A nanobody against a MarR-family regulator

The surface covered by the starting nanobody was a mostly helical patch of mixed hydrophobic and charged side chains on a MarR-family DNA-binding transcriptional regulator from Alphaproteobacteria. Nothing here was measured at the bench: the structures and the effects on binding were all computed.

Target sequence: MTAKMIFSEELWKVSRKMRTLFDARVRAEGLTLPRARALILLAKKDCVNQTELAEALEIEGPTLVPLLDGLERQGLIVRKPVDGDRRAKQVALTAAGQEQASHVNGLVKDFRSDVLKDVSEDDLKAAIRVFHAIARNMEAAC

Starting nanobody: QVQLVETGGGLVQPGGSLRLSCTASGFISRLFAKTWYRQAPGKQRELVAVIGYLFGITNYTDSVRGRFTISRDNTKNMVYLQMNSLKPEDTAVYYCNVYLDDSWGQGTQVTVSS

Modelled complex:
């Protein structure tokens, strides 16, 4: 059994486990992972139109609408129409949304610290170089 | 592999502002964290700012924190560096890249001088 086979299987399993564990932490705060991503992205800008936000989240417009509805129901965002374009509404965080975004940012940092505990900088850099090599090989295979 | 084109540099007075842009092409540039580096004359290239892929979380070297802002536009595959309150020590060639990647563009010269 080669290191390539073992690495492939373990990468698949570890990445799924990390996502599941982080999602559980986010859900404990009453959020979903997509909502948490949206909050953090909105915290970096005063206002973002919905098209820009969908692009930043890499999701389709129809998927974005229920996401924003949920955040608005939670009191975390407000939406304002933009004059002359009914689909280009501005989205901004409320004060509660800003606080929640800051908290989510902390969850990300804490999770990263927990799962990377005792992992050396050299090992992390080596792994990142492996990720880049894999990406190049996938591109070439297309 | 990746084509990296940095623009927006120039000559500016201390206290001034510049906005750098980076256009990257290729599969890797869409997948991974983006960075800005700079290299002053006679010095090693240093990391200036990084923006993460999934959450867009940013980090900065201490000397630019609070003055520089990294951002990205995923649709256009562009990365930006807004530089405010520029100081003479910010004079350098600025490069964008994927974190730890060894492929470099020509960079864009930023000169802060009276």
């Amino acid at each position: 059994m080669t290191a390539k086979m073992i690495f492939s299987e373990e990468l698949w399993k570890v990445s799924r486990k990390m996502r599941t564990l982080f999602d559980a932490r986010v859900r404990a705060e009453g959020l979903t992972l997509p909502r948490a991503r949206a909050l953090i992205l909105l915290a970096k800008k005063d206002c973002v139109n919905q098209t820009e936000l969908a692009e930043a989240l890499e999701i389709e417009g129809p998927t974005l609408v229920p996401l924003l509805d949920g955040l608005e129901r939670q009191g975390l965002i407000v939406r304002k129409p933009v004059d002359g374009d009914r689909r280009a509404k501005q989205v901004a965080l409320t004060a509660a949304g800003q606080e929640q975004a800051s908290h989510v940012n902390g969850l990300v940092k804490d999770f990263r610290s927990d799962v990377l505990k005792d992992v050396s900088e050299d090992d992390l850099k080596a792994a990142i170089r492996v990720f880049h090599a894999i990406a190049r090989n996938m591109e070439a295979a297309c | 592999q990746v084509q990296l084109v940095e623009t927006g540099g120039g000559l500016v007075q201390p206290g001034g502002s510049l906005r750098l842009s980076c256009t990257a092409s290729g599969f890797i540039s869409r997948l991974f964290a983006k960075t800005w580096y700079r290299q002053a004359p006679g010095k090693q290239r240093e990391l200036v700012a990084v923006i993460g892929y999934l959450f867009g979380i940013t980090n900065y070297t201490d000397s630019v924190r609070g003055r520089f802002t990294i951002s990205r536009d995923n649709t256009k595959n562009m990365v930006y560096l807004q530089m405010n309150s520029l100081k003479p020590e910010d004079t350098a060639v600025y490069y964008c890249n994927v974190y730890l990647d060894d492929s470099w563009g020509q960079g864009t010269q930023v000169t802060v001088s009276s």

Residues are numbered sequentially along each chain, without an antibody numbering scheme. The nanobody's CDR2 lay against target residues including F22, R37, I40 and V108, while CDR1 and CDR3 met the target's C-terminal helix, from K125 to E139. Every swap was made in the nanobody, on the best sequence so far, called the working design.

1. The first design combined F27H in CDR1 with L100Y in CDR3, and it ranked far lower than the start. Binder F27 had rested on target A135 and E139, and binder L100 on target K125 and I128. Both replacements were more polar, but the model found no reliable pose, so neither could be singled out.

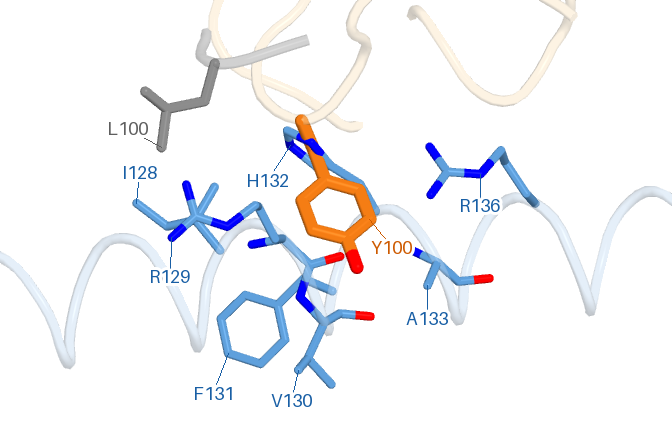
L100Y overlaid on the earlier pose near target I128, R129 and H132, with the old side chain gray, the new one orange and target residues blue. In every panel, a dashed line is a polar contact in that particular model; some don't hold up in repeat predictions, and the text doesn't count them.

2. G56R in CDR2 and D101F in CDR3 left the ranking essentially unchanged. Glycine had offered only a backbone hydrogen bond to target K44, whereas arginine lay against target L41 and K44, formed a salt bridge with D46 and hydrogen-bonded to the A56 backbone. Binder position 101 traded its salt bridge with target R136 for contact with H132. Gain and loss may have cancelled, and the start remained the working design.

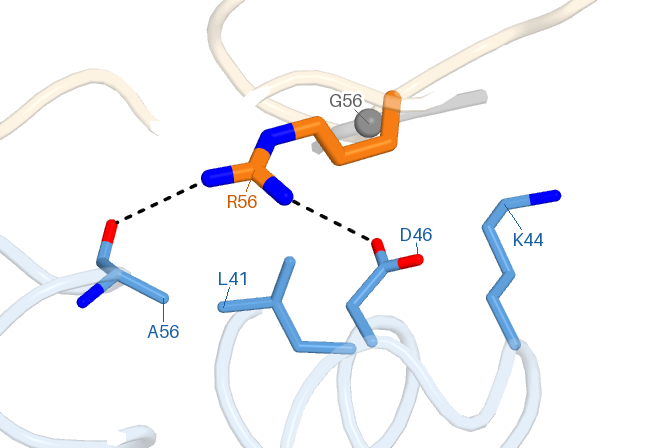
G56R beside target L41, K44, D46 and A56.

3. With F27R and the CDR2 swap F55V, predicted binding stayed about level. Arginine kept the backbone hydrogen bond to target E139, but valine only grazed the hydrophobic patch where binder F55 had met target F22, L33, R37, I40 and V108. The pose shifted, and binder I28 picked up target M138 and E139, perhaps compensating. Neither swap was kept.

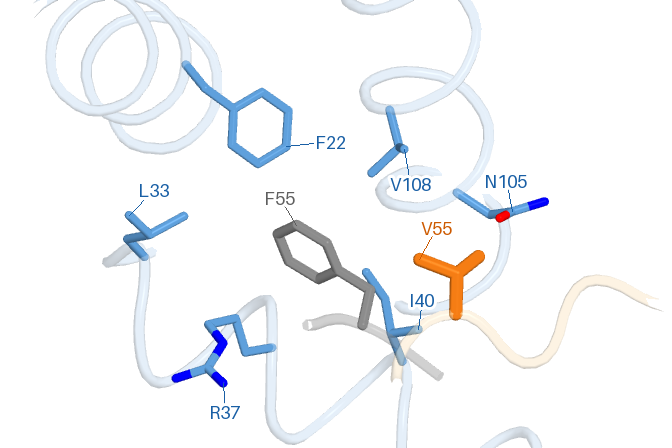
F55V among target F22, L33, R37, I40 and V108.

4. F32Y in CDR1, together with L54Y and G56W in CDR2, outperformed the start in silico. Binder Y32 hydrogen-bonded to the backbone of target H132, and binder Y54 preserved leucine's contacts with target R37. The tryptophan spread across target L41, K44, K45 and A56, where glycine had no side chain to offer. That added coverage was a plausible cause, though it was not isolated, and all three swaps entered the working design.

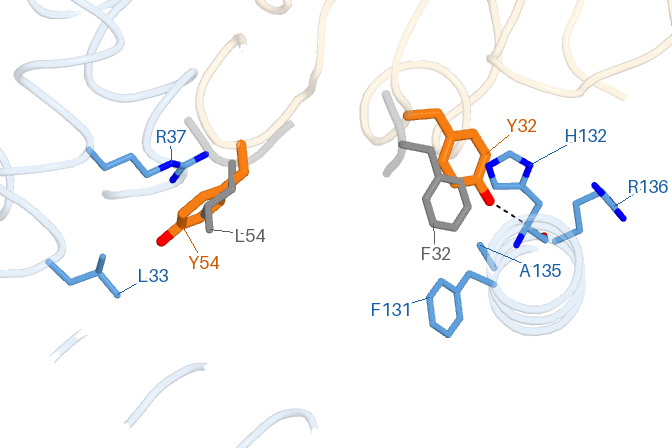
F32Y and L54Y with target L33, R37, F131, H132 and A135.

5. A design carrying F27S, W56L and L100H was far less likely to bind, by the model. Binder F27 had by then only brushed target E139, but W56 had covered the target's L41 region and L100 had sat on its K125 and I128. Less hydrophobic contact may have been the problem, although without a dependable pose that remained a guess.

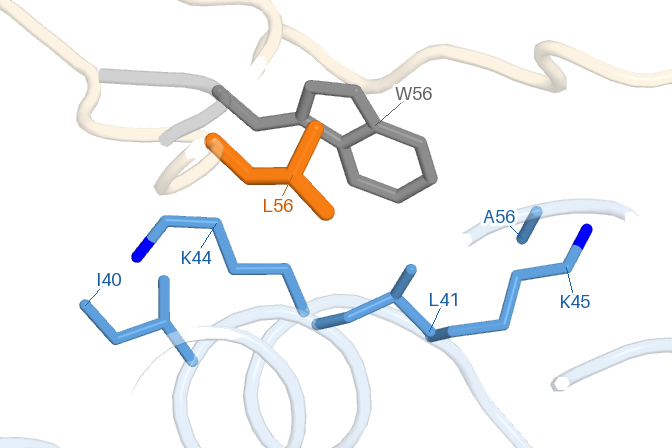
W56L near target L41, K44, K45 and A56.

6. Pairing F55I with T58S in CDR2 lowered the ranking. Of the target residues that phenylalanine had reached, F22, R37, I40 and V108, isoleucine retained only I40. A new hydrogen bond from binder S58 to target K44 apparently did not make up the difference.

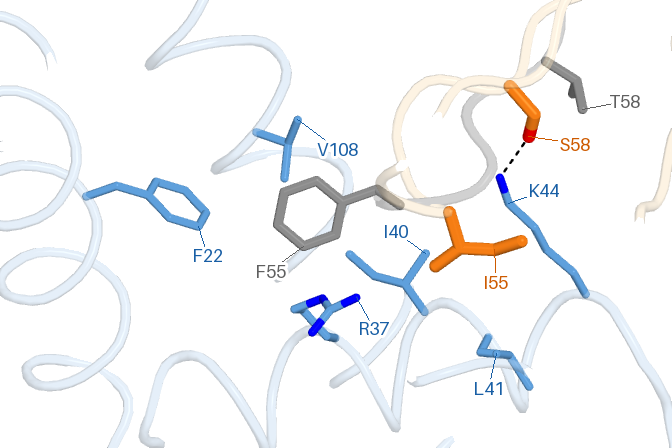
F55I and T58S with target F22, R37, I40, K44 and V108.

7. F55Y and L100I together underperformed badly in silico. Both looked conservative: one added a hydroxyl to the ring facing target F22 and I40, and the other moved a branch in the side chain facing target I128. No credible pose emerged to show which mattered. Notably, every design altered at binder L100 up to this point had failed to settle on the target.

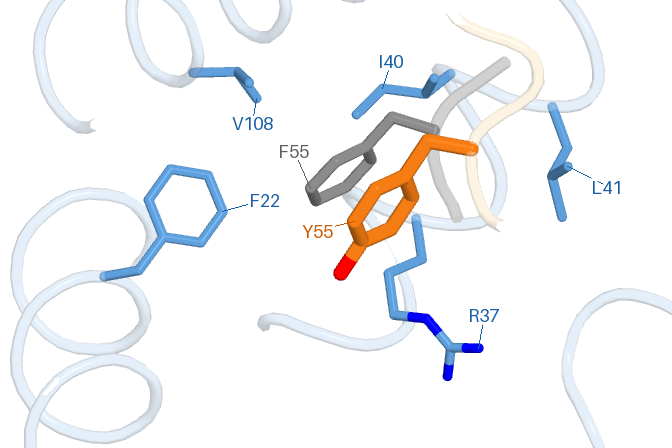
F55Y near target F22, R37, I40 and V108.

8. The reversion Y32F, combined with G52S in CDR2, was predicted to bind more tightly and became the working design. Phenylalanine gave up the hydrogen bond to target H132 but still lay against H132 and A135, so that bond seemed dispensable. Binder S52 made no lasting target contact, while binder D101 gained a salt bridge with target R136. Serine might have steadied the loop, but the contacts could not establish this.

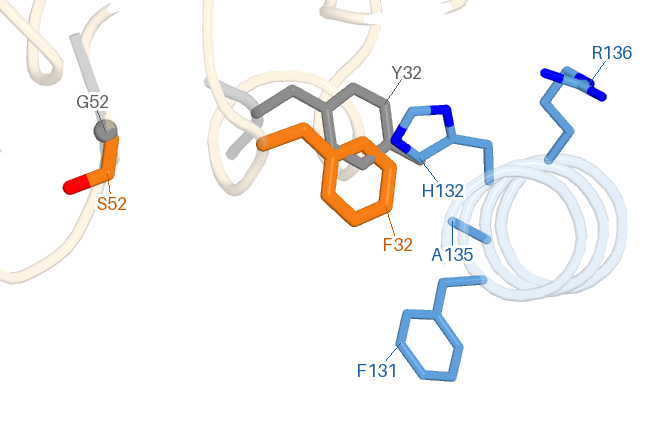
Y32F and G52S, with target F131, H132, A135 and R136.

9. F32Q, Y54R and the CDR3 swap Y99W sent the ranking sharply down. They removed the ring on target H132 and A135, placed a positive charge by target R37, and enlarged the side chain on target I128. Any of these could have hurt, and the pose was too uncertain to tell.

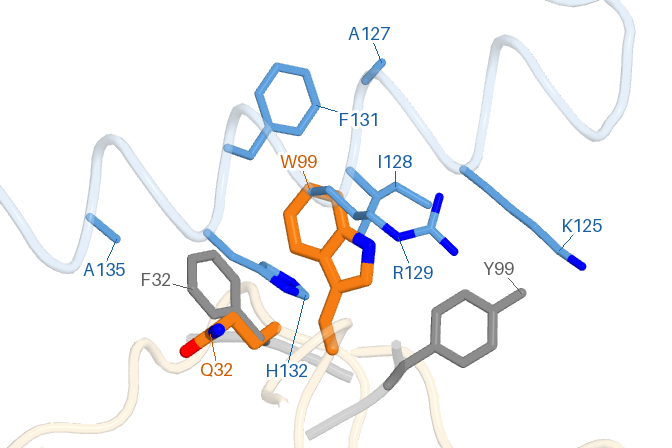
Y99W and F32Q overlaid on the earlier pose near target I128, H132 and A135.

10. With F55Q and V98I in CDR3, the nanobody was predicted to bind much more weakly. Glutamine left the hydrophobic patch for target L41 and K44, binder W56 moved onto target F22, R37 and I40 in its place, and binder Y54 lost its backbone hydrogen bond to target R37. Binder position 98 hardly met the target either way, which pointed toward the polar residue at 55.

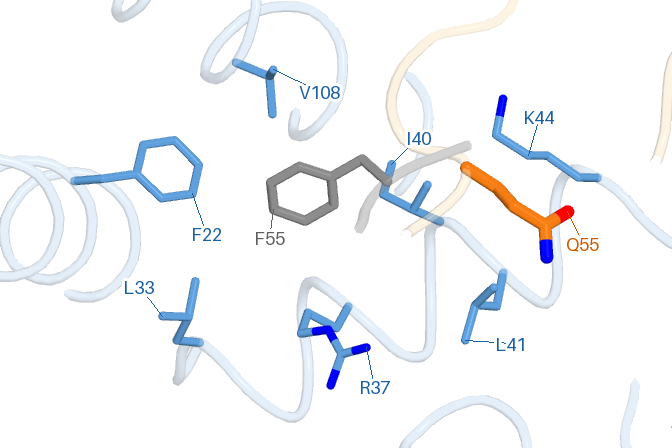
F55Q with target F22, R37, I40, L41 and K44.

11. The CDR2 pair Y53S and Y54L ranked about even with the working design and was not adopted. Serine lost tyrosine's hydrogen bond and packing with target E58, while leucine maintained the hold on target R37. The E58 contact therefore appeared optional, at least in this combination.

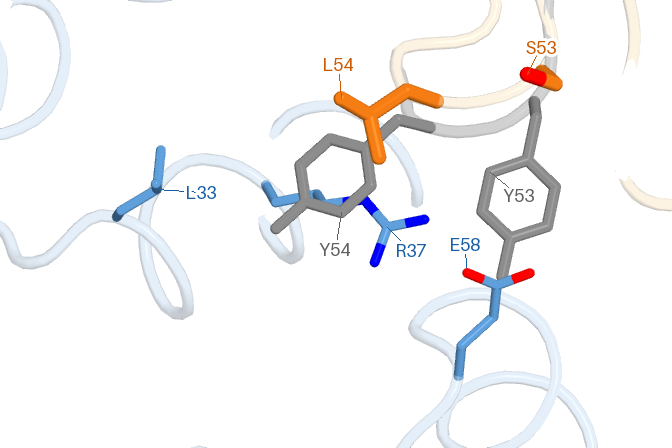
Y53S and Y54L beside target L33, R37 and E58.

12. Y54F with F55E made binding far less likely, by the model. Glutamate abandoned the hydrophobic patch for a salt bridge with target K45, and binder F54 left target R37 for E58. Binder W56 again moved toward target I40, suggesting that a polar side chain at 55 disturbed the seating of the whole loop.

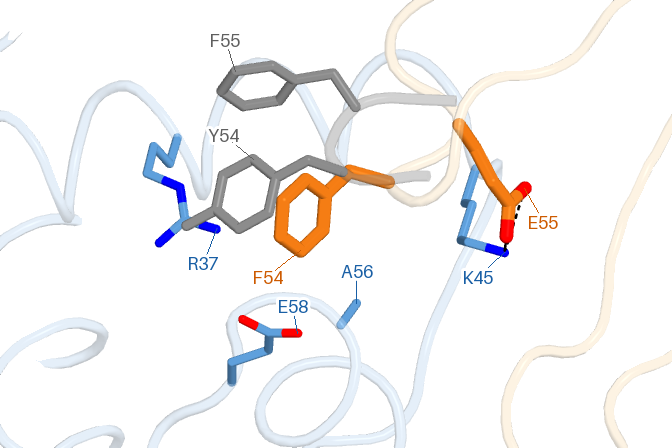
F55E and Y54F, with the old binder overlaid on the new pose, near target R37, K45, A56 and E58.

13. G26T in CDR1 plus Y54M underperformed the working design in silico. Binder position 26 stayed on the fringe of target E139. Methionine, however, only skimmed target R37 and lacked the backbone hydrogen bond that both tyrosine and leucine had supported, which seemed the likelier cost.

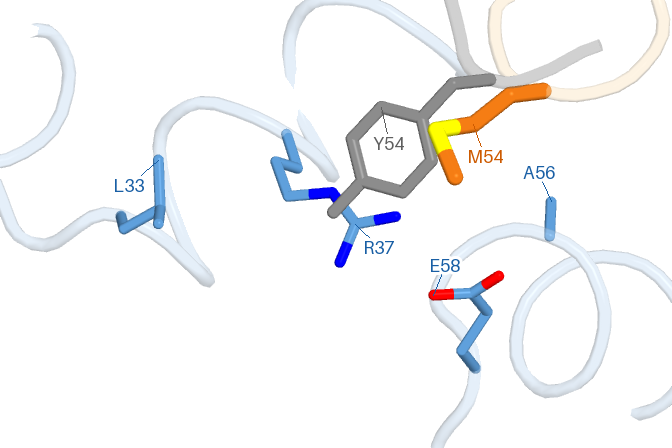
Y54M near target L33, R37 and E58.

14. F32I and the CDR2 swap I57R weakened predicted binding. Binder I32 kept target H132 but lost A135. The arginine hydrogen-bonded to target N105 and touched V108, yet brought its positive charge close to target R112, and the binder's D101 salt bridge also vanished. Repulsion and poorer packing could each have contributed.

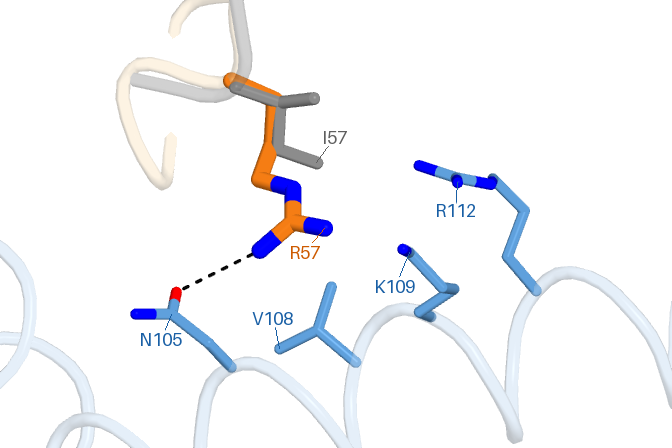
I57R beside target N105, V108, K109 and R112.

15. A design with Y53W and F55I ranked lower. Tryptophan still leaned on target E58, without the hydrogen bond, and isoleucine reached target I40 and V108 but not F22 or R37. This repeat setback with isoleucine suggested that it suited the patch less well than phenylalanine, although valine had been tolerated in a shifted pose.

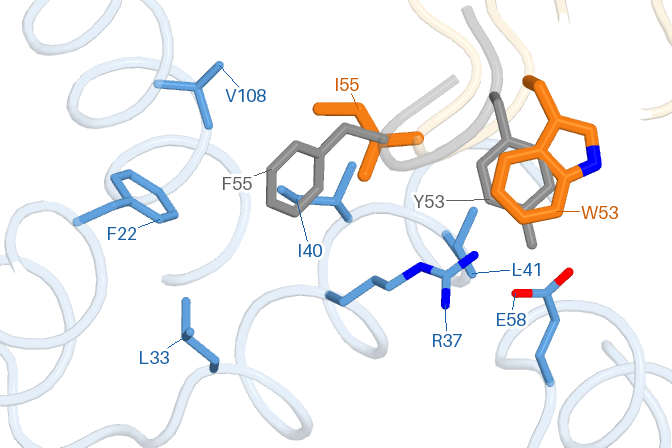
F55I and Y53W with target F22, R37, I40, E58 and V108.

16. Y53L and L100D were together predicted to bind more weakly. Binder L53 lost touch with the target, while binder D100 kept target K125 but let go of I128 and R129. Since losing the target E58 contact had been tolerated before, replacing leucine with a short, charged side chain was the more probable cause.

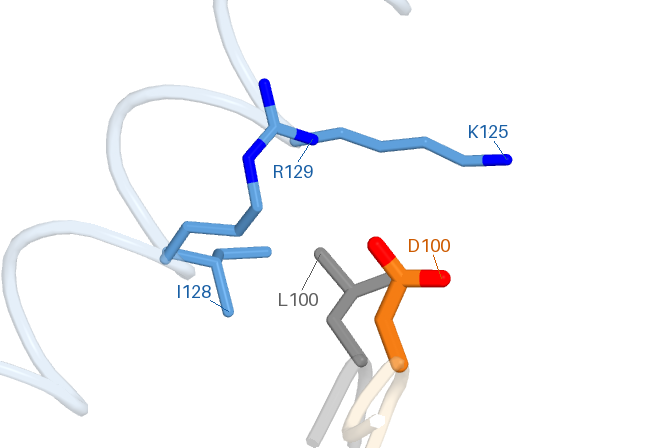
L100D beside target K125, I128 and R129.

17. F27T, I28L and W56F made no appreciable difference to the ranking and were set aside. Threonine kept the backbone hydrogen bond to target E139, and leucine matched isoleucine on target A135, M138 and E139. Phenylalanine missed target A56 but still covered L41 and K44, so a smaller ring seemed sufficient there.

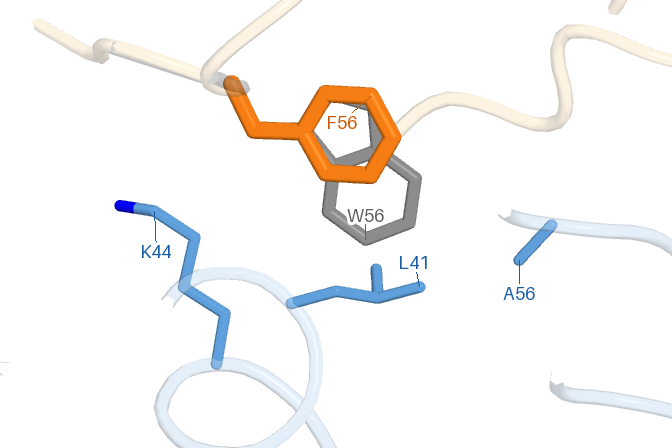
W56F against target L41, K44 and A56.

18. F27M with I57D outperformed the working design in silico, and both swaps were kept. Methionine preserved the backbone hydrogen bond to target E139. Aspartate turned a glancing contact into a salt bridge with target R112, the residue that arginine had approached with a like charge. Charge complementarity was the natural explanation, though the swaps were not tested separately.

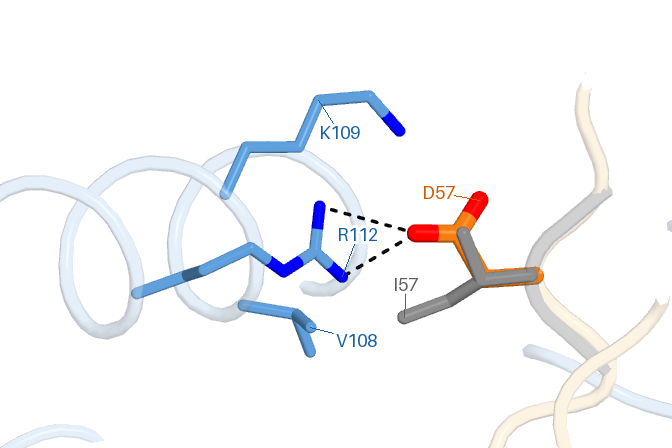
I57D beside target V108, K109 and R112.

That last design was the best overall. It carried F27M, G52S, L54Y, G56W and I57D, ranked far higher than the start, and had a confidently predicted interface.

Final nanobody: QVQLVETGGGLVQPGGSLRLSCTASGMISRLFAKTWYRQAPGKQRELVAVISYYFWDTNYTDSVRGRFTISRDNTKNMVYLQMNSLKPEDTAVYYCNVYLDDSWGQGTQVTVSS

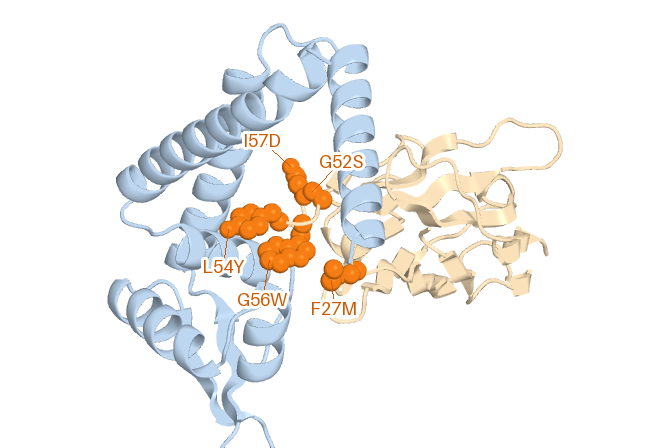
The final complex, with the target pale blue, the binder pale orange and side chains that differ from the start as orange spheres.

What the predictions favored was a largely aromatic CDR2 with a well-placed negative charge. At its center was phenylalanine at binder 55, on target F22, L33, R37, I40 and V108. Around it, the model preferred tyrosine or leucine at 54 against target R37, an aromatic ring at 56 over target L41 and K44, and aspartate at 57 facing target R112. Along the target's C-terminal helix, it favored an aromatic residue at binder 32 on H132 and A135, an aliphatic one at 28 on A135 and E139, and Y99 and L100 on I128. Binder 27 bonded to target E139 through its backbone and accepted several side chains.

The predictions argued against polar or charged residues at binder 55, a positive charge at 57, a non-aromatic residue at 32 and any of the tested replacements for L100. Because swaps were always made in combination, each of these preferences remained an inference.